# Reading a nanobody interface on a bacterial DUF3820 protein

A helical asparagine on the target offers a polar handle beside a largely oily patch of leucines, isoleucines and valine. The target is a bacterial DUF3820 family protein, possibly a single domain of it, and the binder is a nanobody. All structures and outcomes here are computed, and none comes from an experiment.

Target: MQENGLNPQLLKDLVKMQMPFGKYKGRILCDLPVSYLEWFDAKGYPDGKLGMLLQTMHVIKINGLEDLLKPLKR

Starting nanobody: QVQLQESGGGLVQAGGSLRLSCAASGRTSSIKIMGWFRQAPGTEREFVAAIIWFVGLPYYADSVKGRFTISIDKAKNTVYLQMNSLKPEDTAVYYCAANSRVSTPYYYDYWGQGTQVTVSS

The predicted pose of the binder on its target:
Amino acid sequence: MQENGLNPQLLKDLVKMQMPFGKYKGRILCDLPVSYLEWFDAKGYPDGKLGMLLQTMHVIKINGLEDLLKPLKR
Amino acid sequence: QVQLQESGGGLVQAGGSLRLSCAASGRTSSIKIMGWFRQAPGTEREFVAAIIWFVGLPYYADSVKGRFTISIDKAKNTVYLQMNSLKPEDTAVYYCAANSRVSTPYYYDYWGQGTQVTVSS
Repeated sequence: MQENGLNPQLLKDLVKMQMPFGKYKGRILCDLPVSYLEWFDAKGYPDGKLGMLLQTMHVIKINGLEDLLKPLKR
Repeated sequence: QVQLQESGGGLVQAGGSLRLSCAASGRTSSIKIMGWFRQAPGTEREFVAAIIWFVGLPYYADSVKGRFTISIDKAKNTVYLQMNSLKPEDTAVYYCAANSRVSTPYYYDYWGQGTQVTVSS
């Protein structure tokens, strides 16, 4: 049985990728304010990879899981 | 709406292993976290393990770290809990849970009916 789901590149993108547009253009995704992520959650996330990453960051912040990202920030 | 169905529970001797499965059906595209909780008689339901759906990032209660492993198969909308080195104190009903709306920390809006795990000494 093959285990699926962990994507190391997507995890690294959370701590490396910059927001490509909007009020916080240029800010690293994991540093976006929770209020901005909540706005996306209410209005809808972008399609594709960016939307998945923003949803993931919202989940991480609202559940107090940011420590899980520390090993990736090197 | 999302439906969750657990399987794989049973009776096992201490030191043994079990693998629980939880299949999700319905509007599964909204799932952000899936996880496992457990409840022994007379106790509060307690967190066991969860996985952040889109990136596959797992996290665990301290009591199970190193013994339990959570994983997902996105193609099957299924989460697994591999439980190794089982102890009598792991005896509980294990519930699968899903979070599709993150409006309150640690909130899970969908739950399975539970599967019994009994670890005999």

Numbering is sequential along each chain rather than following an antibody scheme. Every substitution is in the nanobody. Each variant is built on and compared with the current lead, initially the starting design.

## 1. Positions 54, 55 and 56

What do F54→V, V55→R and G56→S do together in CDR2?

Prediction: The modelled interaction gets weaker. In the current lead, F54 rests on target M52 and Q55, and V55 on target L10, L11 and T56. The backbones of V55 and G56 hydrogen-bond to target N7 and G5, respectively. The variant has no reliable pose. Arginine among leucines is a plausible problem, but the substitutions cannot be separated.

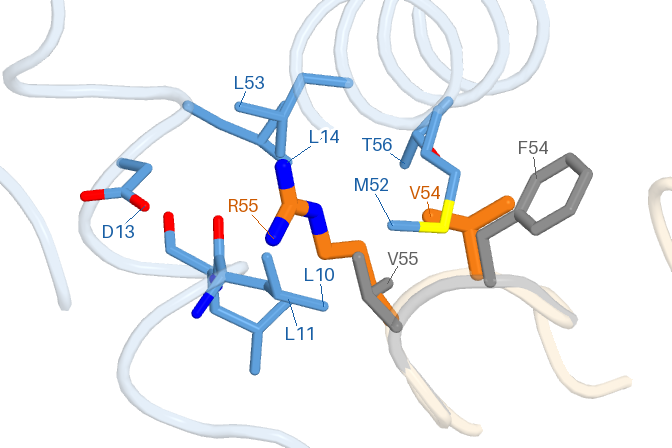
V55→R and F54→V overlaid on the earlier pose near target L10, L11 and M52, with old side chains gray, new ones orange and target residues blue. Only one of the repeated predictions is pictured each time, with dashes for its possible hydrogen bonds; the text counts only contacts that most of the models share.

## 2. Position 56

What happens with G56→I alone in CDR2?

Prediction: Isoleucine is predicted to impair binding. G56 makes a backbone hydrogen bond with target G5, whereas the variant cannot be placed with confidence. A branched side chain may crowd this target loop or disfavor a backbone shape that glycine allows.

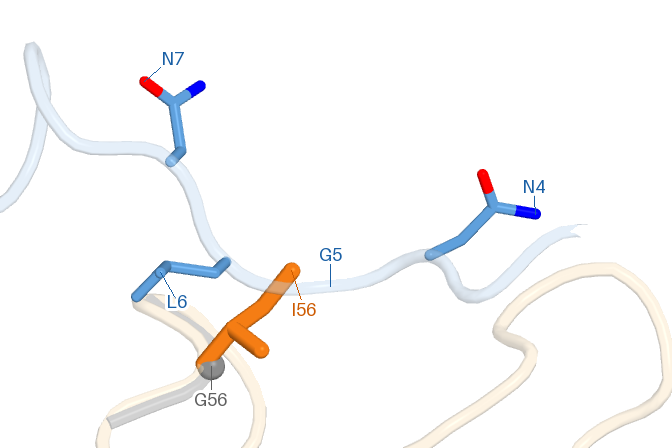
G56→I overlaid on the earlier pose beside target N4, G5, L6 and N7.

## 3. Positions 59 and 106

How does Y59→M in CDR2 fare with Y106→H in CDR3?

Prediction: Predicted binding is reduced. Y59 lies against target L65 and L68, while Y106 packs against target N63 and hydrogen-bonds with it. The new contacts are uncertain. Flexible methionine may cover the leucines less well than a ring, though histidine could also contribute.

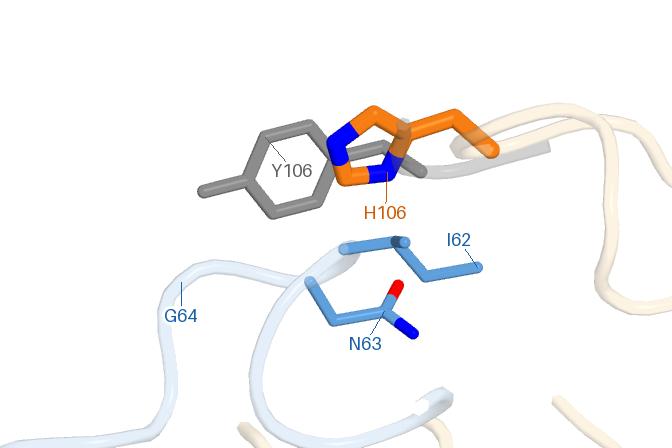
Y106→H beside target I62, N63 and G64.

## 4. Positions 52 and 57

What follows from I52→G and L57→F, both in CDR2?

Prediction: The pair weakens the modelled interaction. I52 touches target V59 and I60, and L57 touches target L11 and L68. No dependable pose emerges for the variant. Glycine removes a hydrophobic side chain while phenylalanine enlarges another, and either could upset the fit.

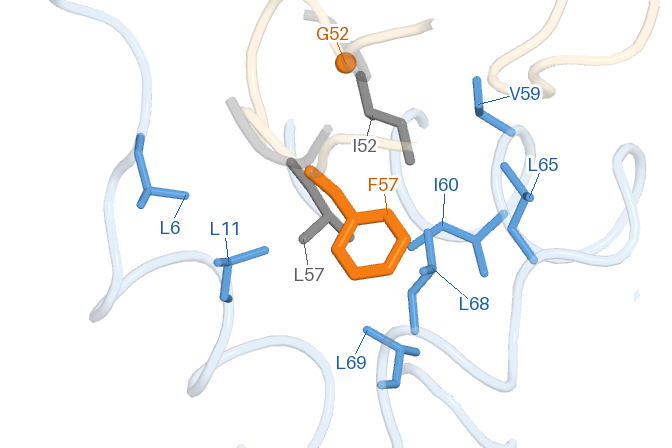
L57→F and I52→G overlaid on the earlier pose near target L11, V59, I60 and L68.

## 5. Positions 33 and 106

What is the effect of I33→P in CDR1 with Y106→F in CDR3?

Prediction: Binding is predicted to suffer. I33 normally meets target V59, and Y106 meets target N63, but the variant's placement is unresolved. Proline may distort CDR1. Phenylalanine drops the tyrosine hydroxyl, a change whose own effect is not isolated here.

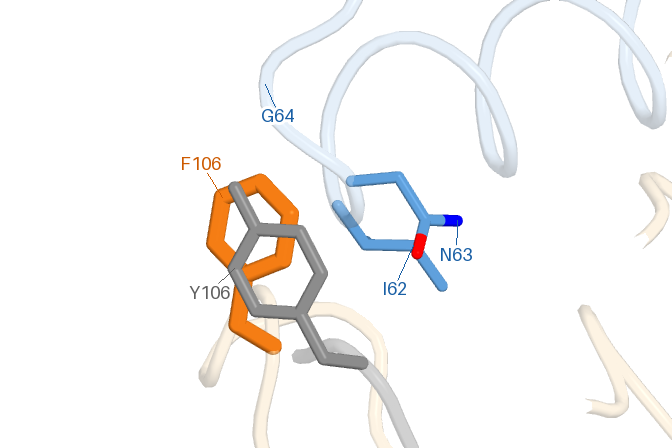
Y106→F near target I62, N63 and G64.

## 6. Positions 57, 59 and 106

How does the design respond to L57→K, Y59→W and Y106→L?

Prediction: The modelled interaction weakens. L57 and Y59 together cover target L11, L65 and L68, with Y106 over at target N63. The variant has no trustworthy pose. Lysine brings charge to an oily surface and tryptophan adds bulk, so there are several possible causes.

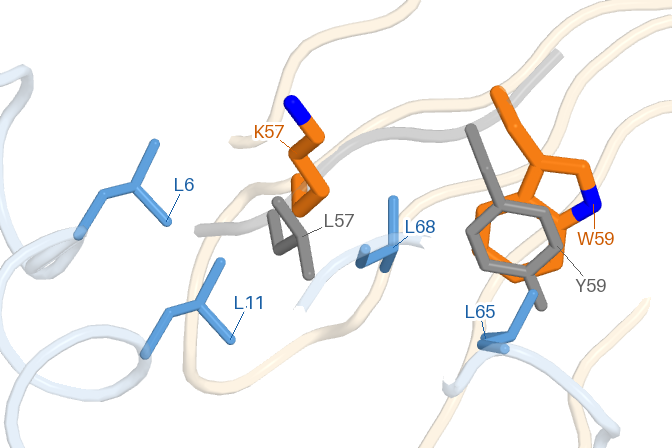
L57→K and Y59→W near target L6, L11, L65 and L68.

## 7. Positions 33 and 54

What do I33→Y and F54→R do as a pair?

Prediction: They are predicted to impair binding. The original residues sit along one target helix, I33 at V59 and F54 at M52 and Q55. Where their replacements sit is unclear. Tyrosine may be too large, or arginine too polar to stand in for a phenyl ring.

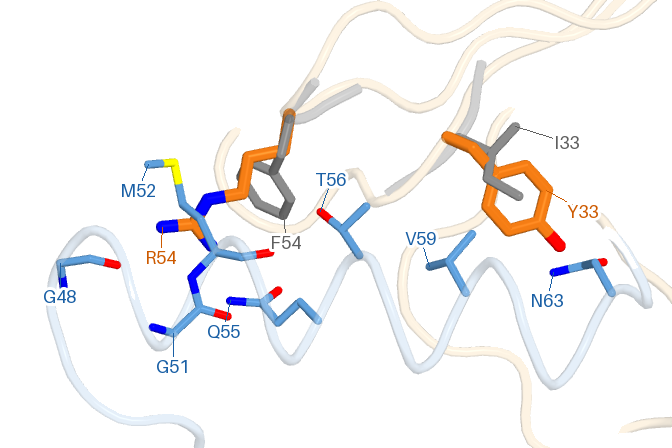
F54→R and I33→Y overlaid on the earlier pose near target M52, Q55 and V59.

## 8. Positions 54, 59 and 106

What happens when F54→A, Y59→R and Y106→D are combined?

Prediction: Predicted binding falls. Three rings disappear, from beside target M52, the target L65/L68 pair and target N63, and no convincing pose remains. Losing hydrophobic cover while adding charges could explain this, without singling out a position.

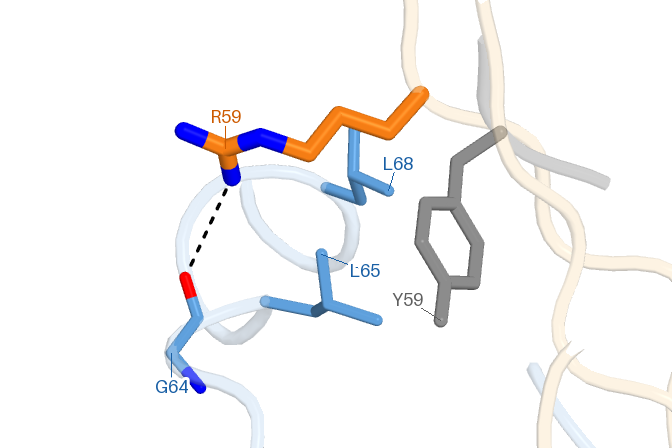
Y59→R beside target G64, L65 and L68.

## 9. Positions 56, 105 and 106

How do G56→S, P105→A and Y106→L fare?

Prediction: The modelled interaction gets weaker. In the current lead, G56 bonds to target G5, P105 leans on target I62, and Y106 engages target N63. The variant's contacts cannot be assigned. Replacing glycine is a suspect, given variant 2, but the CDR3 substitutions may also matter.

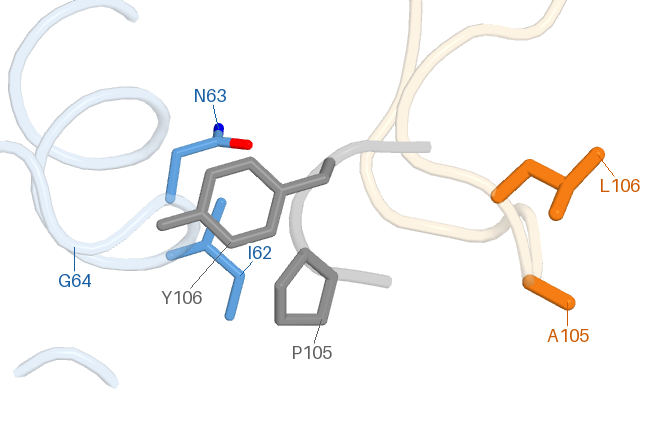
Y106→L and P105→A overlaid on the earlier pose beside target I62, N63 and G64.

## 10. Positions 54, 55 and 57

What comes of F54→S, V55→A and L57→R in CDR2?

Prediction: This set reduces predicted binding. The original side chains cover a surface that includes target L10, L11, M52 and L68. With two shortened and the third charged, the nanobody finds no reliable placement, probably because too much nonpolar contact is gone.

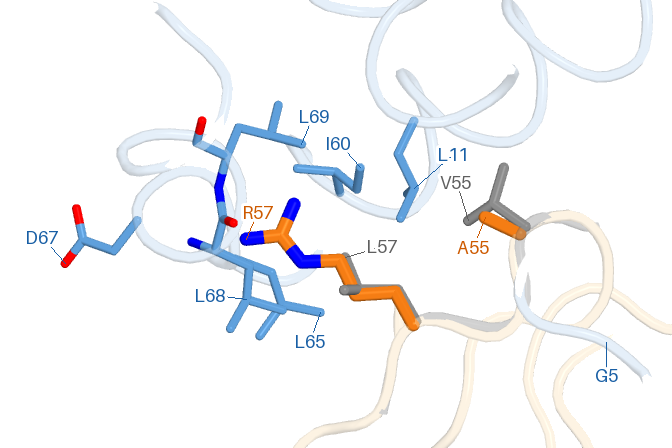
V55→A and L57→R overlaid on the earlier pose near target L11, I60 and L68.

## 11. Positions 52 and 59

What is the result of I52→H with Y59→F?

Prediction: Weaker binding is expected. I52 meets target V59 and I60, and Y59 meets target L65 and L68, while the variant's pose is uncertain. Phenylalanine keeps the ring, so polar histidine on an aliphatic patch seems the likelier cause, though neither is tested alone.

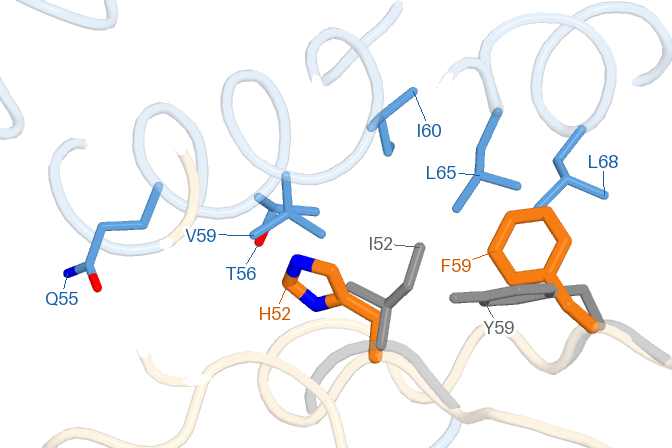
I52→H and Y59→F overlaid on the earlier pose near target V59, I60, L65 and L68.

## 12. Position 106

What does Y106→G do on its own?

Prediction: The modelled interaction gets stronger, and this variant becomes the current lead. Glycine keeps the backbone hydrogen bond to target N63 but gives up the tyrosine's packing and its bond to that residue's backbone. Nanobody I52 also loses touch with target V59.

These losses do not explain the gain, although a freer CDR3 might. The earlier substitutions at 106 all came with others, so they never show that tyrosine is needed.

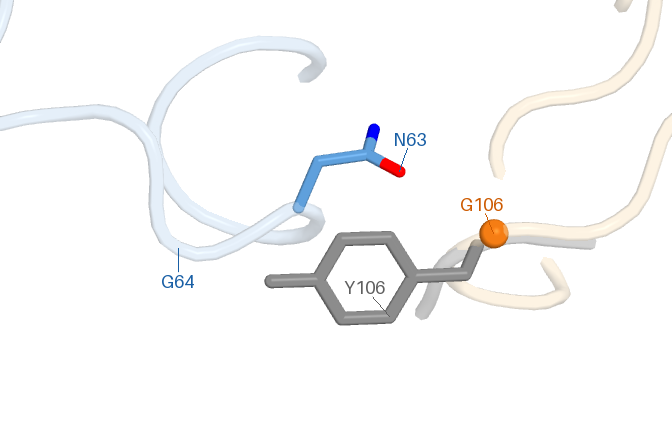
Y106→G beside target N63 and G64.

## 13. Position 56

With G106 in place, what does G56→N do?

Prediction: Predicted binding is sharply reduced. G56 only grazes target G5 and L6 in the current lead, yet asparagine leaves no credible pose. Both a polar and a nonpolar replacement now fare worse alone, suggesting that glycine's small size or backbone freedom is what matters.

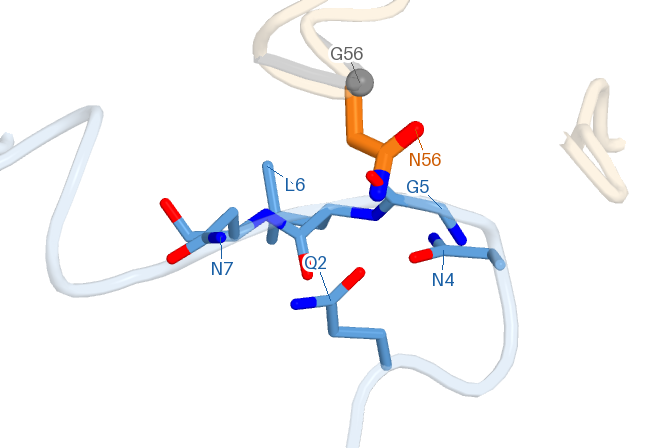
G56→N overlaid on the earlier pose near target N4, G5, L6 and N7.

## 14. Positions 99 and 105

How do N99→Q and P105→S in CDR3 affect the design?

Prediction: Together they are predicted to improve binding, and both are carried forward. N99 has no lasting target contact, whereas Q99 hydrogen-bonds to target N63, plausibly thanks to its longer reach. S105 gives up proline's contact with target I62. The hydrogen bonds from G106 to target N63 and from nanobody K32 to target Q55 are also lost. The new bond may outweigh these losses, but neither substitution is isolated.

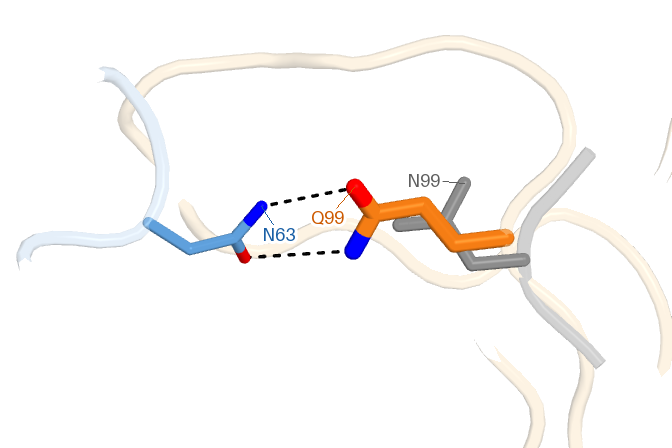
N99→Q beside target N63.

## 15. Positions 34, 100 and 102

What happens with M34→V in CDR1 plus S100→T and V102→I in CDR3?

Prediction: Predicted binding is improved, and all three join the current lead. Positions 34 and 100 make no persistent target contact before or after. V102 touches target H58, V59 and I62, while the larger I102 meets target Y45, Q55 and H58. Nanobody K32 packs against and hydrogen-bonds to target Q55, and nanobody V55 gains contact with target L10.

Isoleucine may fill this spot better, but the other two substitutions could help by shaping the loops.

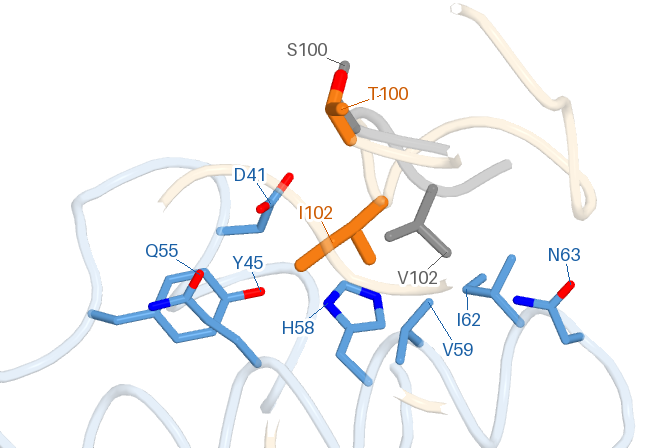
V102→I and S100→T near target Y45, Q55, H58, V59 and I62.

## 16. Positions 32, 55 and 59

What is the effect of K32→I, V55→W and Y59→W?

Prediction: The modelled interaction becomes much weaker, with no dependable pose. Isoleucine cannot reproduce K32's side-chain hydrogen bond to target Q55. V55 sits against target L10, L11 and T56, and Y59 against target L65 and L68, where tryptophans may be too bulky. The share of each substitution is unknown.

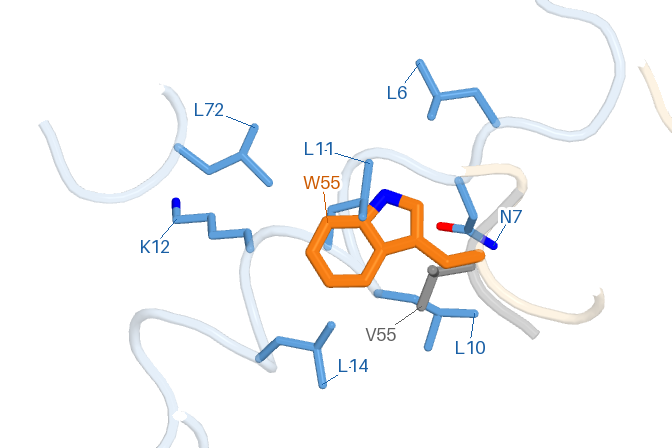
V55→W overlaid on the earlier pose near target N7, L10, L11 and L14.

## 17. Position 57

What does L57→F do by itself?

Prediction: It is predicted to impair binding severely. F57 touches the same target residues as L57, namely L6, L11 and L68, but its neighbors shift. Nanobody I52 trades target I60 for V59, F54 trades target L10 for Q55, and K32 stops packing against target Q55. The rigid ring may push CDR2 out of its best fit, which could also contribute in variant 4.

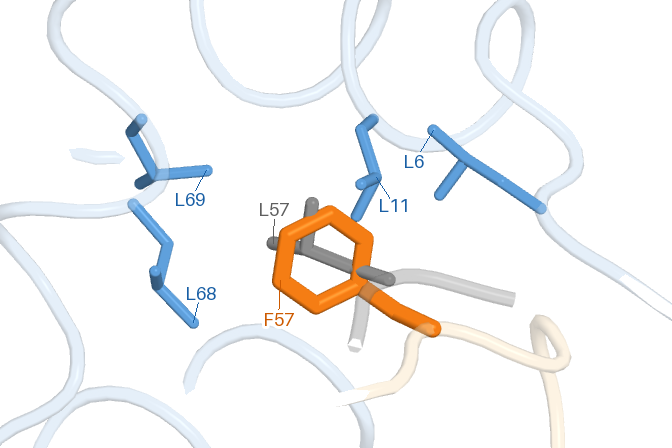
L57→F among target L6, L11, L68 and L69.

## The resulting design

Variant 15 is the best overall, combining M34→V, N99→Q, S100→T, V102→I, P105→S and Y106→G. Its interface is confidently modelled, and its predicted binding is far better than that of the starting design.

Final nanobody: QVQLQESGGGLVQAGGSLRLSCAASGRTSSIKIVGWFRQAPGTEREFVAAIIWFVGLPYYADSVKGRFTISIDKAKNTVYLQMNSLKPEDTAVYYCAAQTRISTSGYYDYWGQGTQVTVSS

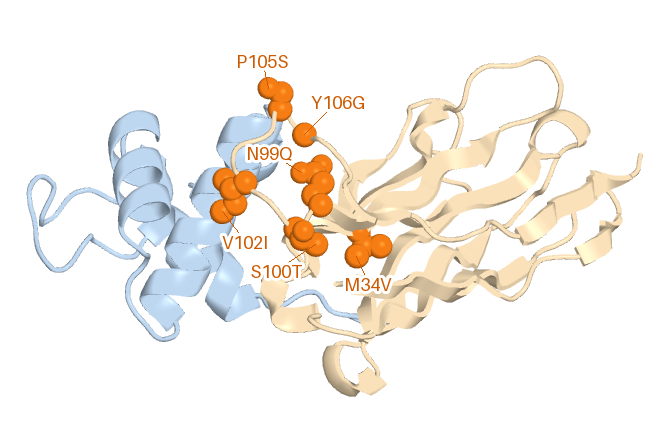
The final complex, with the target pale blue, the nanobody pale orange and side chains that differ from the start shown as orange spheres.

## What this target wants

The predictions favor a close-fitting hydrophobic CDR2. Nanobody I52 meets target I60, F54 covers target L10, M52 and L53, and V55 meets target L10, L11 and T56. L57 sits among target L6, L11 and L68, and Y59 lays a ring over target L65 and L68. Backbone hydrogen bonds join V55 to target N7 and framework I72 to target N4.

Around this core, the favored design has aliphatic side chains at 33, against target V59, and at 102, against target Y45, Q55 and H58. Long polar side chains supply hydrogen bonds, K32 to target Q55 and Q99 to target N63. Glycine is preferred to tyrosine at 106.

The clearest things to avoid in these models are replacing G56 and putting phenylalanine at 57. Charges, tryptophans and shortened side chains at the hydrophobic CDR2 positions also look unfavorable, though that evidence comes only from combined substitutions.